The target is a DUF6504 domain-containing protein from a Microbacteriaceae bacterium.

Target sequence: MGRIDEAVAVLVDHEGAPTLFRWREKDYQVSSRPVRWFARAEWWAGERAHRGIGSGVLEVEMWRFLATADGSKTSFELLHNSAANSWKLLRRFE

Starting nanobody, numbered sequentially along the chain: QVQLQESGGGLVQAGGSLRLSCATSTHSLSDYVMAWFRQAPGKEREFVAVLGWSGTYKDYANSVKNRFTISRDNAKNTVYLQMNSLKPEDTAVYYCAANGGGQFSIRGGYFENWGQGTQVTVSS

Predicted structure:
Amino acid sequence: MGRIDEAVAVLVDHEGAPTLFRWREKDYQVSSRPVRWFARAEWWAGERAHRGIGSGVLEVEMWRFLATADGSKTSFELLHNSAANSWKLLRRFE
Amino acid sequence: QVQLQESGGGLVQAGGSLRLSCATSTHSLSDYVMAWFRQAPGKEREFVAVLGWSGTYKDYANSVKNRFTISRDNAKNTVYLQMNSLKPEDTAVYYCAANGGGQFSIRGGYFENWGQGTQVTVSS
């Protein structure tokens, strides 16, 4: 129910859209067209402390999609930090 | 750090079949997303097939769909690419690639571990 904030391994297609991710030893196959949007990151919320002075506003790539593991469909929200080439699972919906 | 070795390439007539193998002695390939890429002379390396960590998820480039099959034999620690109904345009060096954990993408061929490649030549 609450916020998840865990690093995940994500496989993307040639356009950068998620197709598969692994979370807590399960493989989740994306089963809907992922929706992407960009959000302004709180630049103090992550890796901000190691960046130089004068950097612009950071935007993070957000993704929402349905994915299945073991036959169950669930909606997930992922964050992609392209500068660090890292992904986090932020939310799981019913 | 995974040392990947491809084999099974060669010369084949159009319409024929080949099976490529990708193996390692250093790591368990069941912990990796495995992929095949190919590069024809003068062209960019292109995606061919991918196999997810558990071996259940598979996907293919449109140009090879229904002709190529990716699979893994965990007992032999080997990933295969079965190539059927081969065409001259399938001629390329085929590369095996692996990525185990962390964050990664196959966009632009950015896998961390690559084999040296095996040549496939399809004559008409």
């Amino acid at each position: 129910m609450g916020r998840i904030d865990e690093a995940v391994a994500v496989l993307v297609d040639h356009e950068g859209a998620p197709t598969l991710f692994r979370w807590r030893e399960k493989d989740y196959q994306v089963s809907s067209r992922p929706v992407r949007w960009f959000a302004r990151a709180e630049w103090w919320a992550g890796e901000r402390a190691h960046r130089g002075i004068g950097s612009g506003v950071l935007e993070v790539e957000m993704w929402r999609f349905l994915a299945t593991a073991d036959g169950s469909k669930t909606s997930f929200e992922l964050l992609h930090n392209s500068a660090a080439n890292s992904w986090k699972l932020l939310r799981r919906f019913e | 750090q995974v040392q990947l070795q491809e084999s099974g390439g060669g010369l084949v007539q159009a319409g024929g079949s080949l099976r490529l193998s990708c193996a390692t002695s250093t790591h368990s390939l069941s912990d990796y997303v495995m992929a095949w890429f190919r590069q024809a002379p003068g062209k960019e390396r292109e995606f061919v097939a991918v196999l997810g960590w558990s071996g259940t998820y598979k996907d293919y480039a449109n140009s090879v769909k229904n002709r190529f099959t990716i699979s893994r034999d965990n007992a032999k620690n080997t990933v295969y690419l079965q190539m059927n109904s081969l065409k001259p345009e399938d001629t390329a060096v085929y590369y095996c690639a692996a990525n185990g954990g962390g964050q990664f993408s196959i966009r632009g061929g950015y896998f961390e571990n690559w084999g040296q490649g095996t040549q496939v030549t399809v004559s008409s």

Every structure and effect reported here comes from computational prediction, not measurement.

Following V33->T and S105->T, the first trial's complex shows impaired predicted binding. Beforehand, binder V33 rests against target L11 and binder S105 grazes target V10. The variant cannot be placed reliably, so contacts cannot explain the loss. Neither edit is kept.

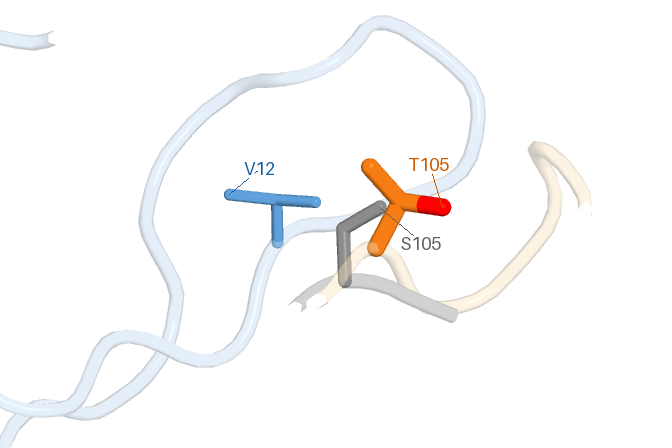
S105->T is shown near target V12, with the old side chain gray, the new one orange and target residues blue. Only one of the repeated predictions is pictured each time, with dashes for its possible hydrogen bonds; the text counts only contacts that most of the models share.

Consider S30->N, in CDR1. Relative to the starting design, predicted affinity is raised. The serine has no lasting contact, whereas the asparagine makes a backbone hydrogen bond to target R22. Since the backbone is involved, the benefit may come from how the loop sits. The edit is kept.

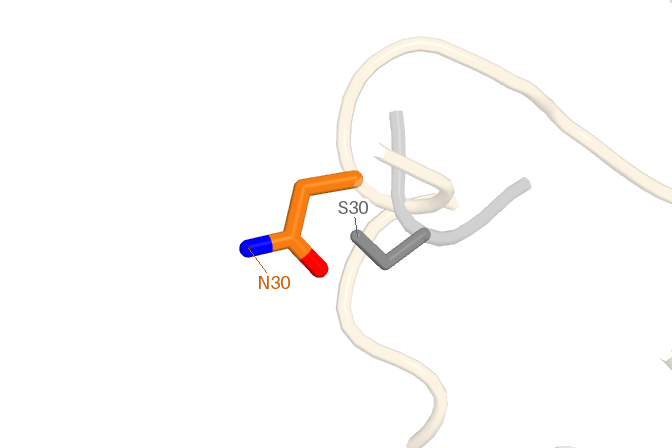
S30->N is shown with no target residue close enough to draw.

What Y57->D does to predicted binding is weaken it greatly. The CDR2 tyrosine lies against target L11, L20 and Q29; with aspartate, no dependable pose emerges. A short, charged side chain probably suits this largely nonpolar patch poorly. Tyrosine stays.

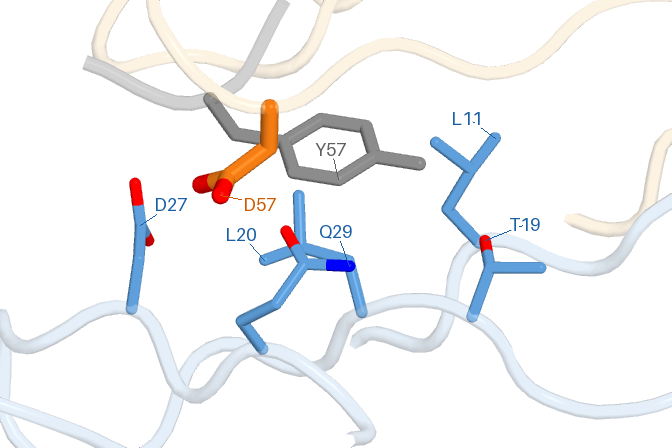
Y57->D is shown with target L11, T19, L20, D27 and Q29.

If the binder receives Q103->H, F104->L and G108->P, it is predicted to bind far more strongly. CDR3 settles differently. Binder position 103 leaves target A7 for V12, H80, N85 and W87, hydrogen bonding to the last. Where binder F104 only skims the surface, L104 pairs its backbone with target V10 and V12 and packs against V10 and L11. Binder P108 has no stable contact. Binder I106 moves from target L11 to D13 and H14, and binder R107 bonds to the target's H14 backbone. Pairing along an exposed strand plausibly explains the gain, though no edit is isolated. All three carry forward.

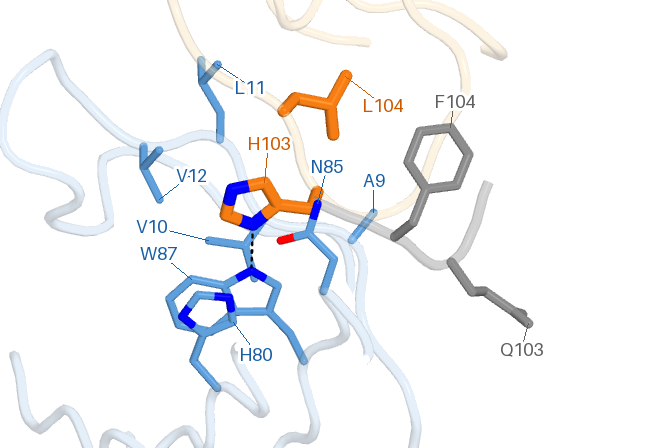
Q103->H and F104->L are shown with target V10, L11, V12, H80, N85 and W87, the old binder laid onto the new pose.

Predicted binding, given V33->W, drops. The tryptophan reaches target L11 and L20, where valine now only brushes L11. However, binder S54 loses its backbone bond to target D27, and binder I106 leaves target D13 and H14. The bulky ring may push its neighbors out of position, and valine stays.

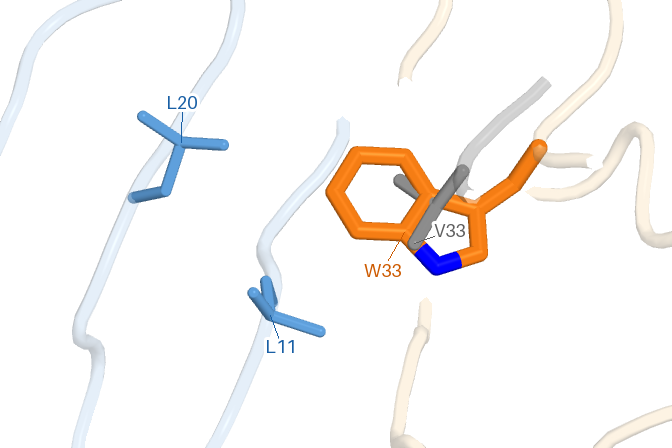
V33->W is shown with target L11 and L20.

Here W53->S and H103->Y lower predicted binding sharply. Binder W53 normally spans target A9, L20, F21, R22 and D27, while binder H103 bonds to target W87. Serine presumably cannot cover so broad a surface, but the variant has no trustworthy pose and either edit could contribute. Both are discarded.

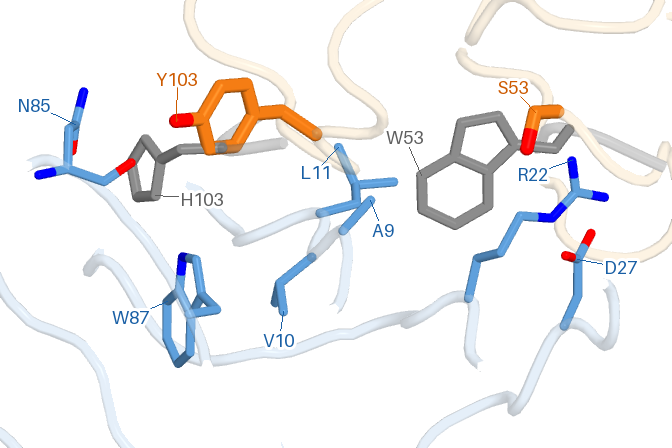
W53->S and H103->Y are shown with target A9, R22, D27, N85 and W87, the variant laid onto the earlier design's pose.

Following G101->F, G102->I and I106->F, the complex shows severely impaired predicted binding. Binder F101 finds no steady partner, and I102 trades the glycine's backbone bond with target V10 for packing against target A9. Binder F106 lies along target L11, V12 and D13. Although binder Y57 gains target T19, binder H103 loses target V12 and H80, and binder L104 stops packing against target V10. The added bulk may distort the loop. None of the edits is kept.

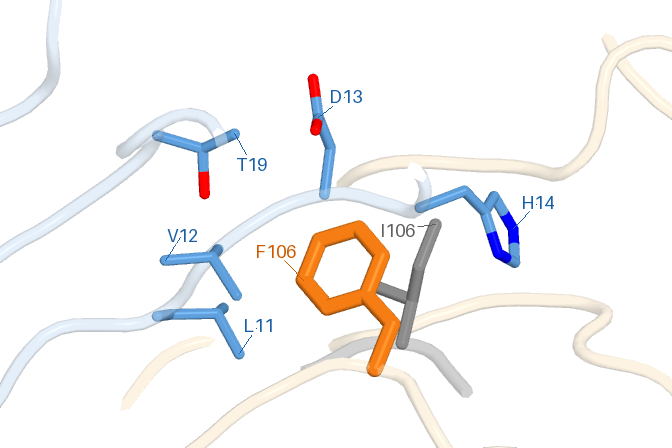
I106->F is shown with target L11, V12, D13, H14 and T19.

Consider E112->Q. Relative to the best design so far, predicted affinity is essentially unchanged. Neither side chain holds a contact with the target, which fits the lack of effect from removing the charge. The edit is not adopted.

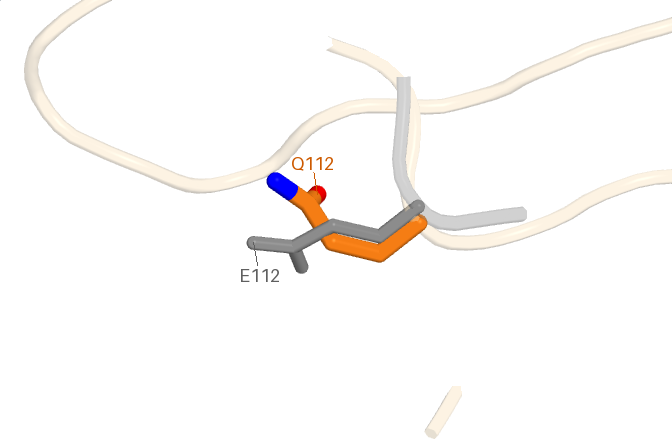
E112->Q is shown with no target residue within drawing range.

What Y57->S, G102->W and R107->N do to predicted binding is leave it about as it is. Binder S57 retains only target L20, N107 lets go of target H14, and binder N30 loses its bond to target R22. Meanwhile, binder W102 covers target A7, V8 and A9 while preserving the backbone bond to V10. Gains and losses may cancel, and the edits are set aside.

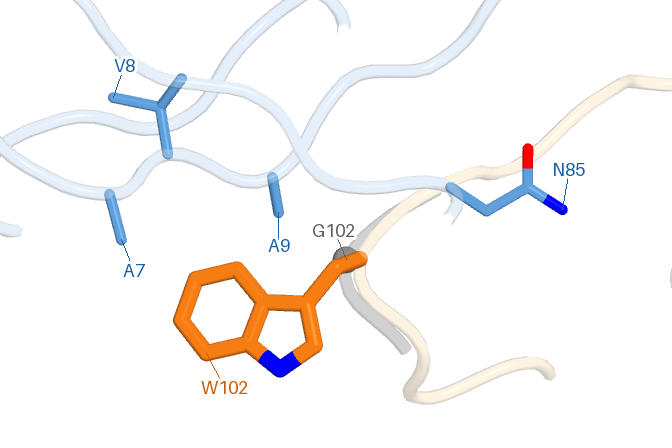
G102->W is shown with target A7, V8, A9 and N85.

If the binder is edited by Y57->L, it is expected to bind much less strongly. Leucine only grazes target L11, T19, L20 and Q29, so hydrophobicity alone seems not to replace the ring's reach and flat face. The previous trial's serine may be tolerated because the accompanying edits compensate. Tyrosine stays.

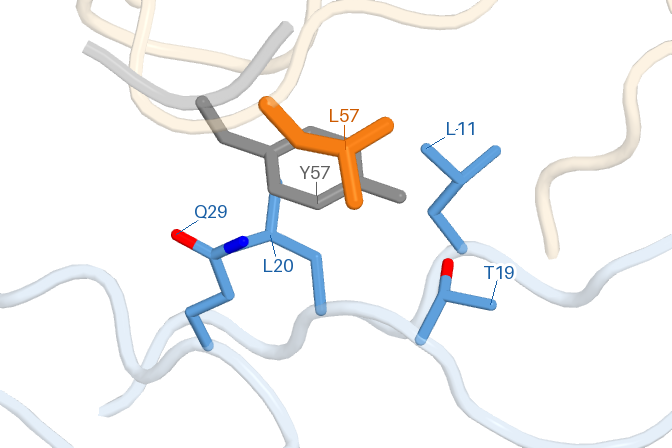
Y57->L is shown with target L11, T19, L20 and Q29.

Modelled binding, given N30->W and S54->E, stays about level. Binder W30 gives up the bond to target R22. Binder E54 packs against target K26 and D27 and still hydrogen bonds to D27, despite bringing like charges together. Binder W53 gains contacts with target V10 and D27, perhaps offsetting some lost CDR3 packing. Neither edit is kept.

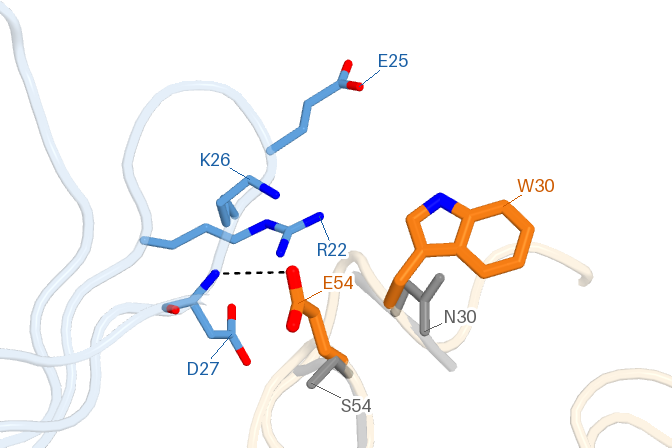
N30->W and S54->E are shown with target R22, E25, K26 and D27.

Here N30->V and S54->R lower predicted binding steeply. The original residues hydrogen bond to target R22 and D27, respectively. Arginine might seem a natural partner for that aspartate, but the variant has no reliable pose, leaving the cause unresolved. Both edits are dropped.

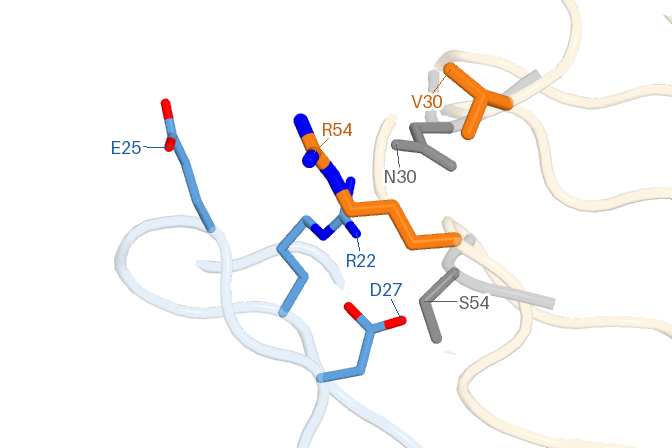
N30->V and S54->R are shown with target R22, E25 and D27, the variant laid onto the earlier design's pose.

Following V50->W, S54->Q and L104->M, the complex shows much weaker predicted binding. Binder W50 presses against target L11, and binder D31 gains a salt bridge to target R22. However, binder Q54 loses the hydrogen bonds to target D27, and binder M104 keeps its backbone pairing but no longer packs against target V10. The losses at target D27 may matter, though the edits cannot be separated. None carries forward.

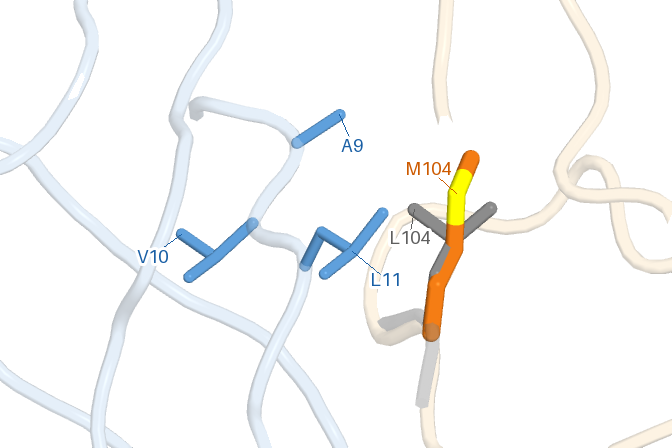
L104->M is shown with target A9, V10 and L11.

Consider N99->A. Against the best design so far, predicted affinity is raised. Neither residue has a steady target contact. Elsewhere, packing against target V10 passes from binder L104 to W53. That exchange does not clearly explain the gain, which may reflect an effect on CDR3 shape. The edit is kept.

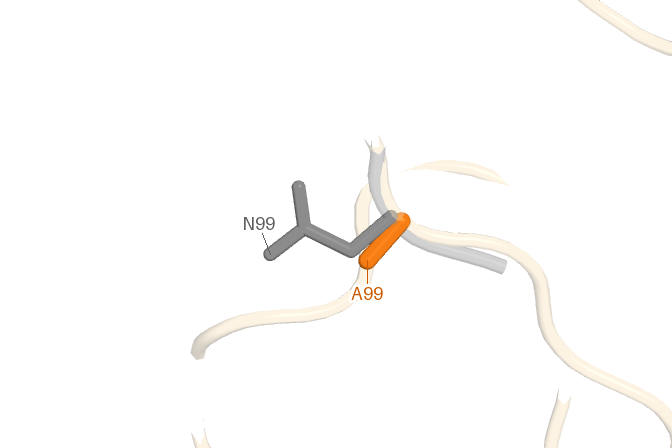
N99->A is shown with no target residue near enough to draw.

What T56->K does to computed binding is leave it roughly unchanged. Neither threonine nor lysine engages the target, so the added charge apparently finds no partner. Threonine stays.

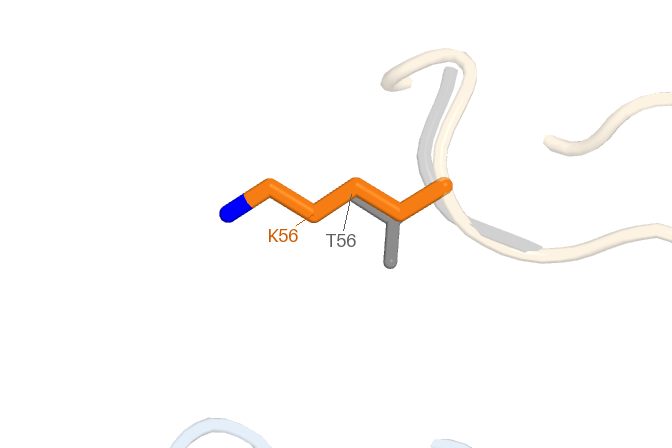
T56->K is shown with no target residue within drawing range.

If the binder is edited by H103->Y alone, it is predicted to bind less strongly. Tyrosine sits against target H80, N85 and W87 but lacks histidine's hydrogen bond to W87 and its contact with V12. A backbone bond gained between binder I106 and target V12 does not make up the difference. The smaller ring, with its hydrogen-bonding nitrogens, seems the better fit, and histidine stays.

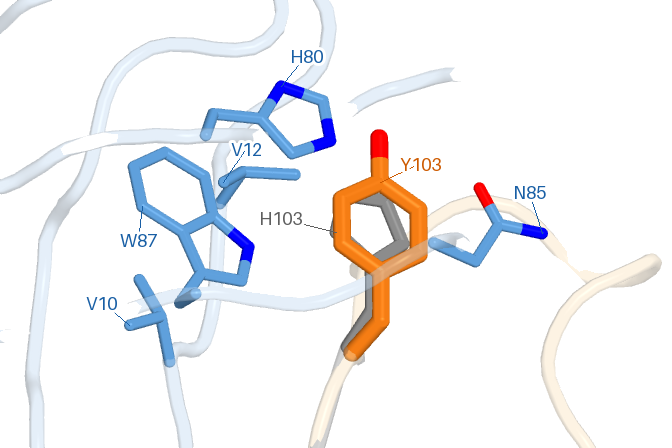
H103->Y is shown with target V10, V12, H80, N85 and W87.

Predicted binding, given G52->P and R107->H, stays about level. Proline sits more closely against target L20 than glycine does, while binder H107 loses arginine's bond to the target's H14 backbone. Binder Y57 exchanges target L11 for D27 and T68. These changes may balance, and neither edit is adopted.

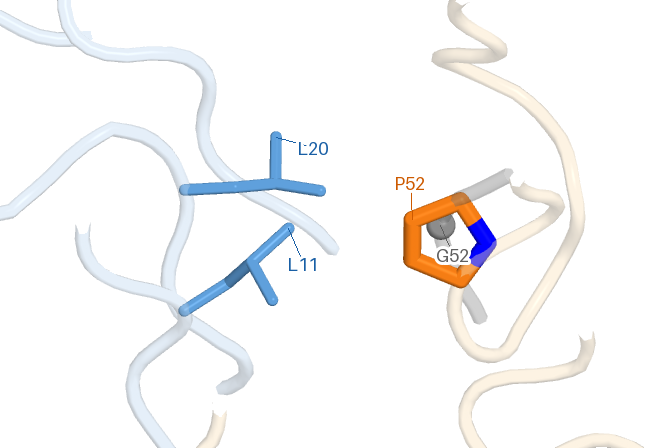
G52->P is shown with target L11 and L20.

Here G100->S and E112->Q raise predicted binding. Neither position holds a target contact before or after, but binder H103 gains a hydrogen bond to target H80. Serine may restrain the loop in a useful shape, since E112->Q alone is neutral in an earlier design, although G100->S is never tested alone. Both edits are kept.

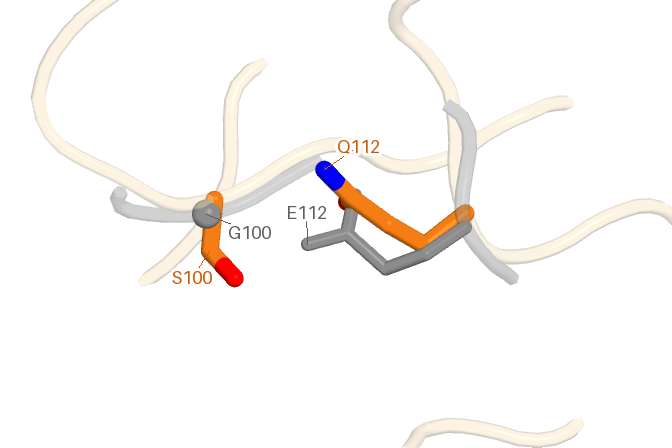
G100->S and E112->Q are shown with no target residue close enough to draw.

The best design overall carries S30->N, N99->A, G100->S, Q103->H, F104->L, G108->P and E112->Q. Its interface is confidently modelled, and its predicted binding is far better than that of the starting design.

Final sequence: QVQLQESGGGLVQAGGSLRLSCATSTHSLNDYVMAWFRQAPGKEREFVAVLGWSGTYKDYANSVKNRFTISRDNAKNTVYLQMNSLKPEDTAVYYCAAASGGHLSIRPGYFQNWGQGTQVTVSS

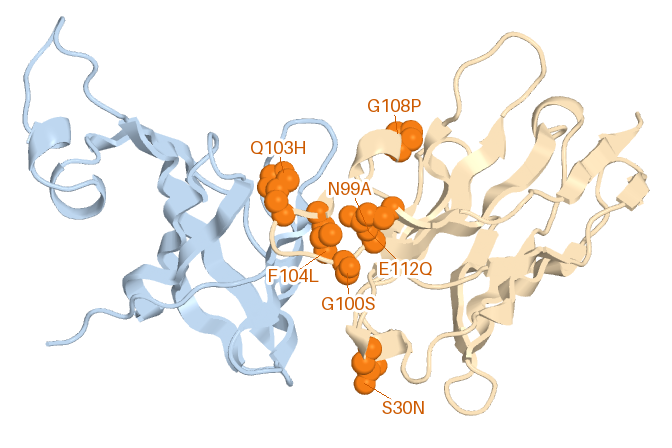
The whole final complex is shown with the target pale blue, the binder pale orange and side chains that differ from the start as orange spheres.

The predictions favor a binder whose CDR3 runs along the target's V10–V12 strand, paired through the backbones of binder G102 and L104, with the leucine against target L11. At binder position 103 they favor histidine, which hydrogen bonds to target H80 and W87. Binder I106 and R107 extend the interface to target D13 and H14, though arginine is replaceable in the combinations tried.

In CDR2, the favored arrangement has broad aromatic rings at binder W53 and Y57 around target L20, with binder position 54 hydrogen bonding to target D27. Serine does this, and charge alone is a poor guide to substitutes. Binder N30 adds a backbone bond to target R22, while small residues at binder positions 99 and 100 appear to help indirectly.

The predictions argue against aspartate or leucine at binder position 57, tyrosine at 103 and tryptophan at 33. Extra bulk elsewhere appears tolerable when the strand pairing and the hydrogen bonding to target D27 survive, and is best avoided when it costs either.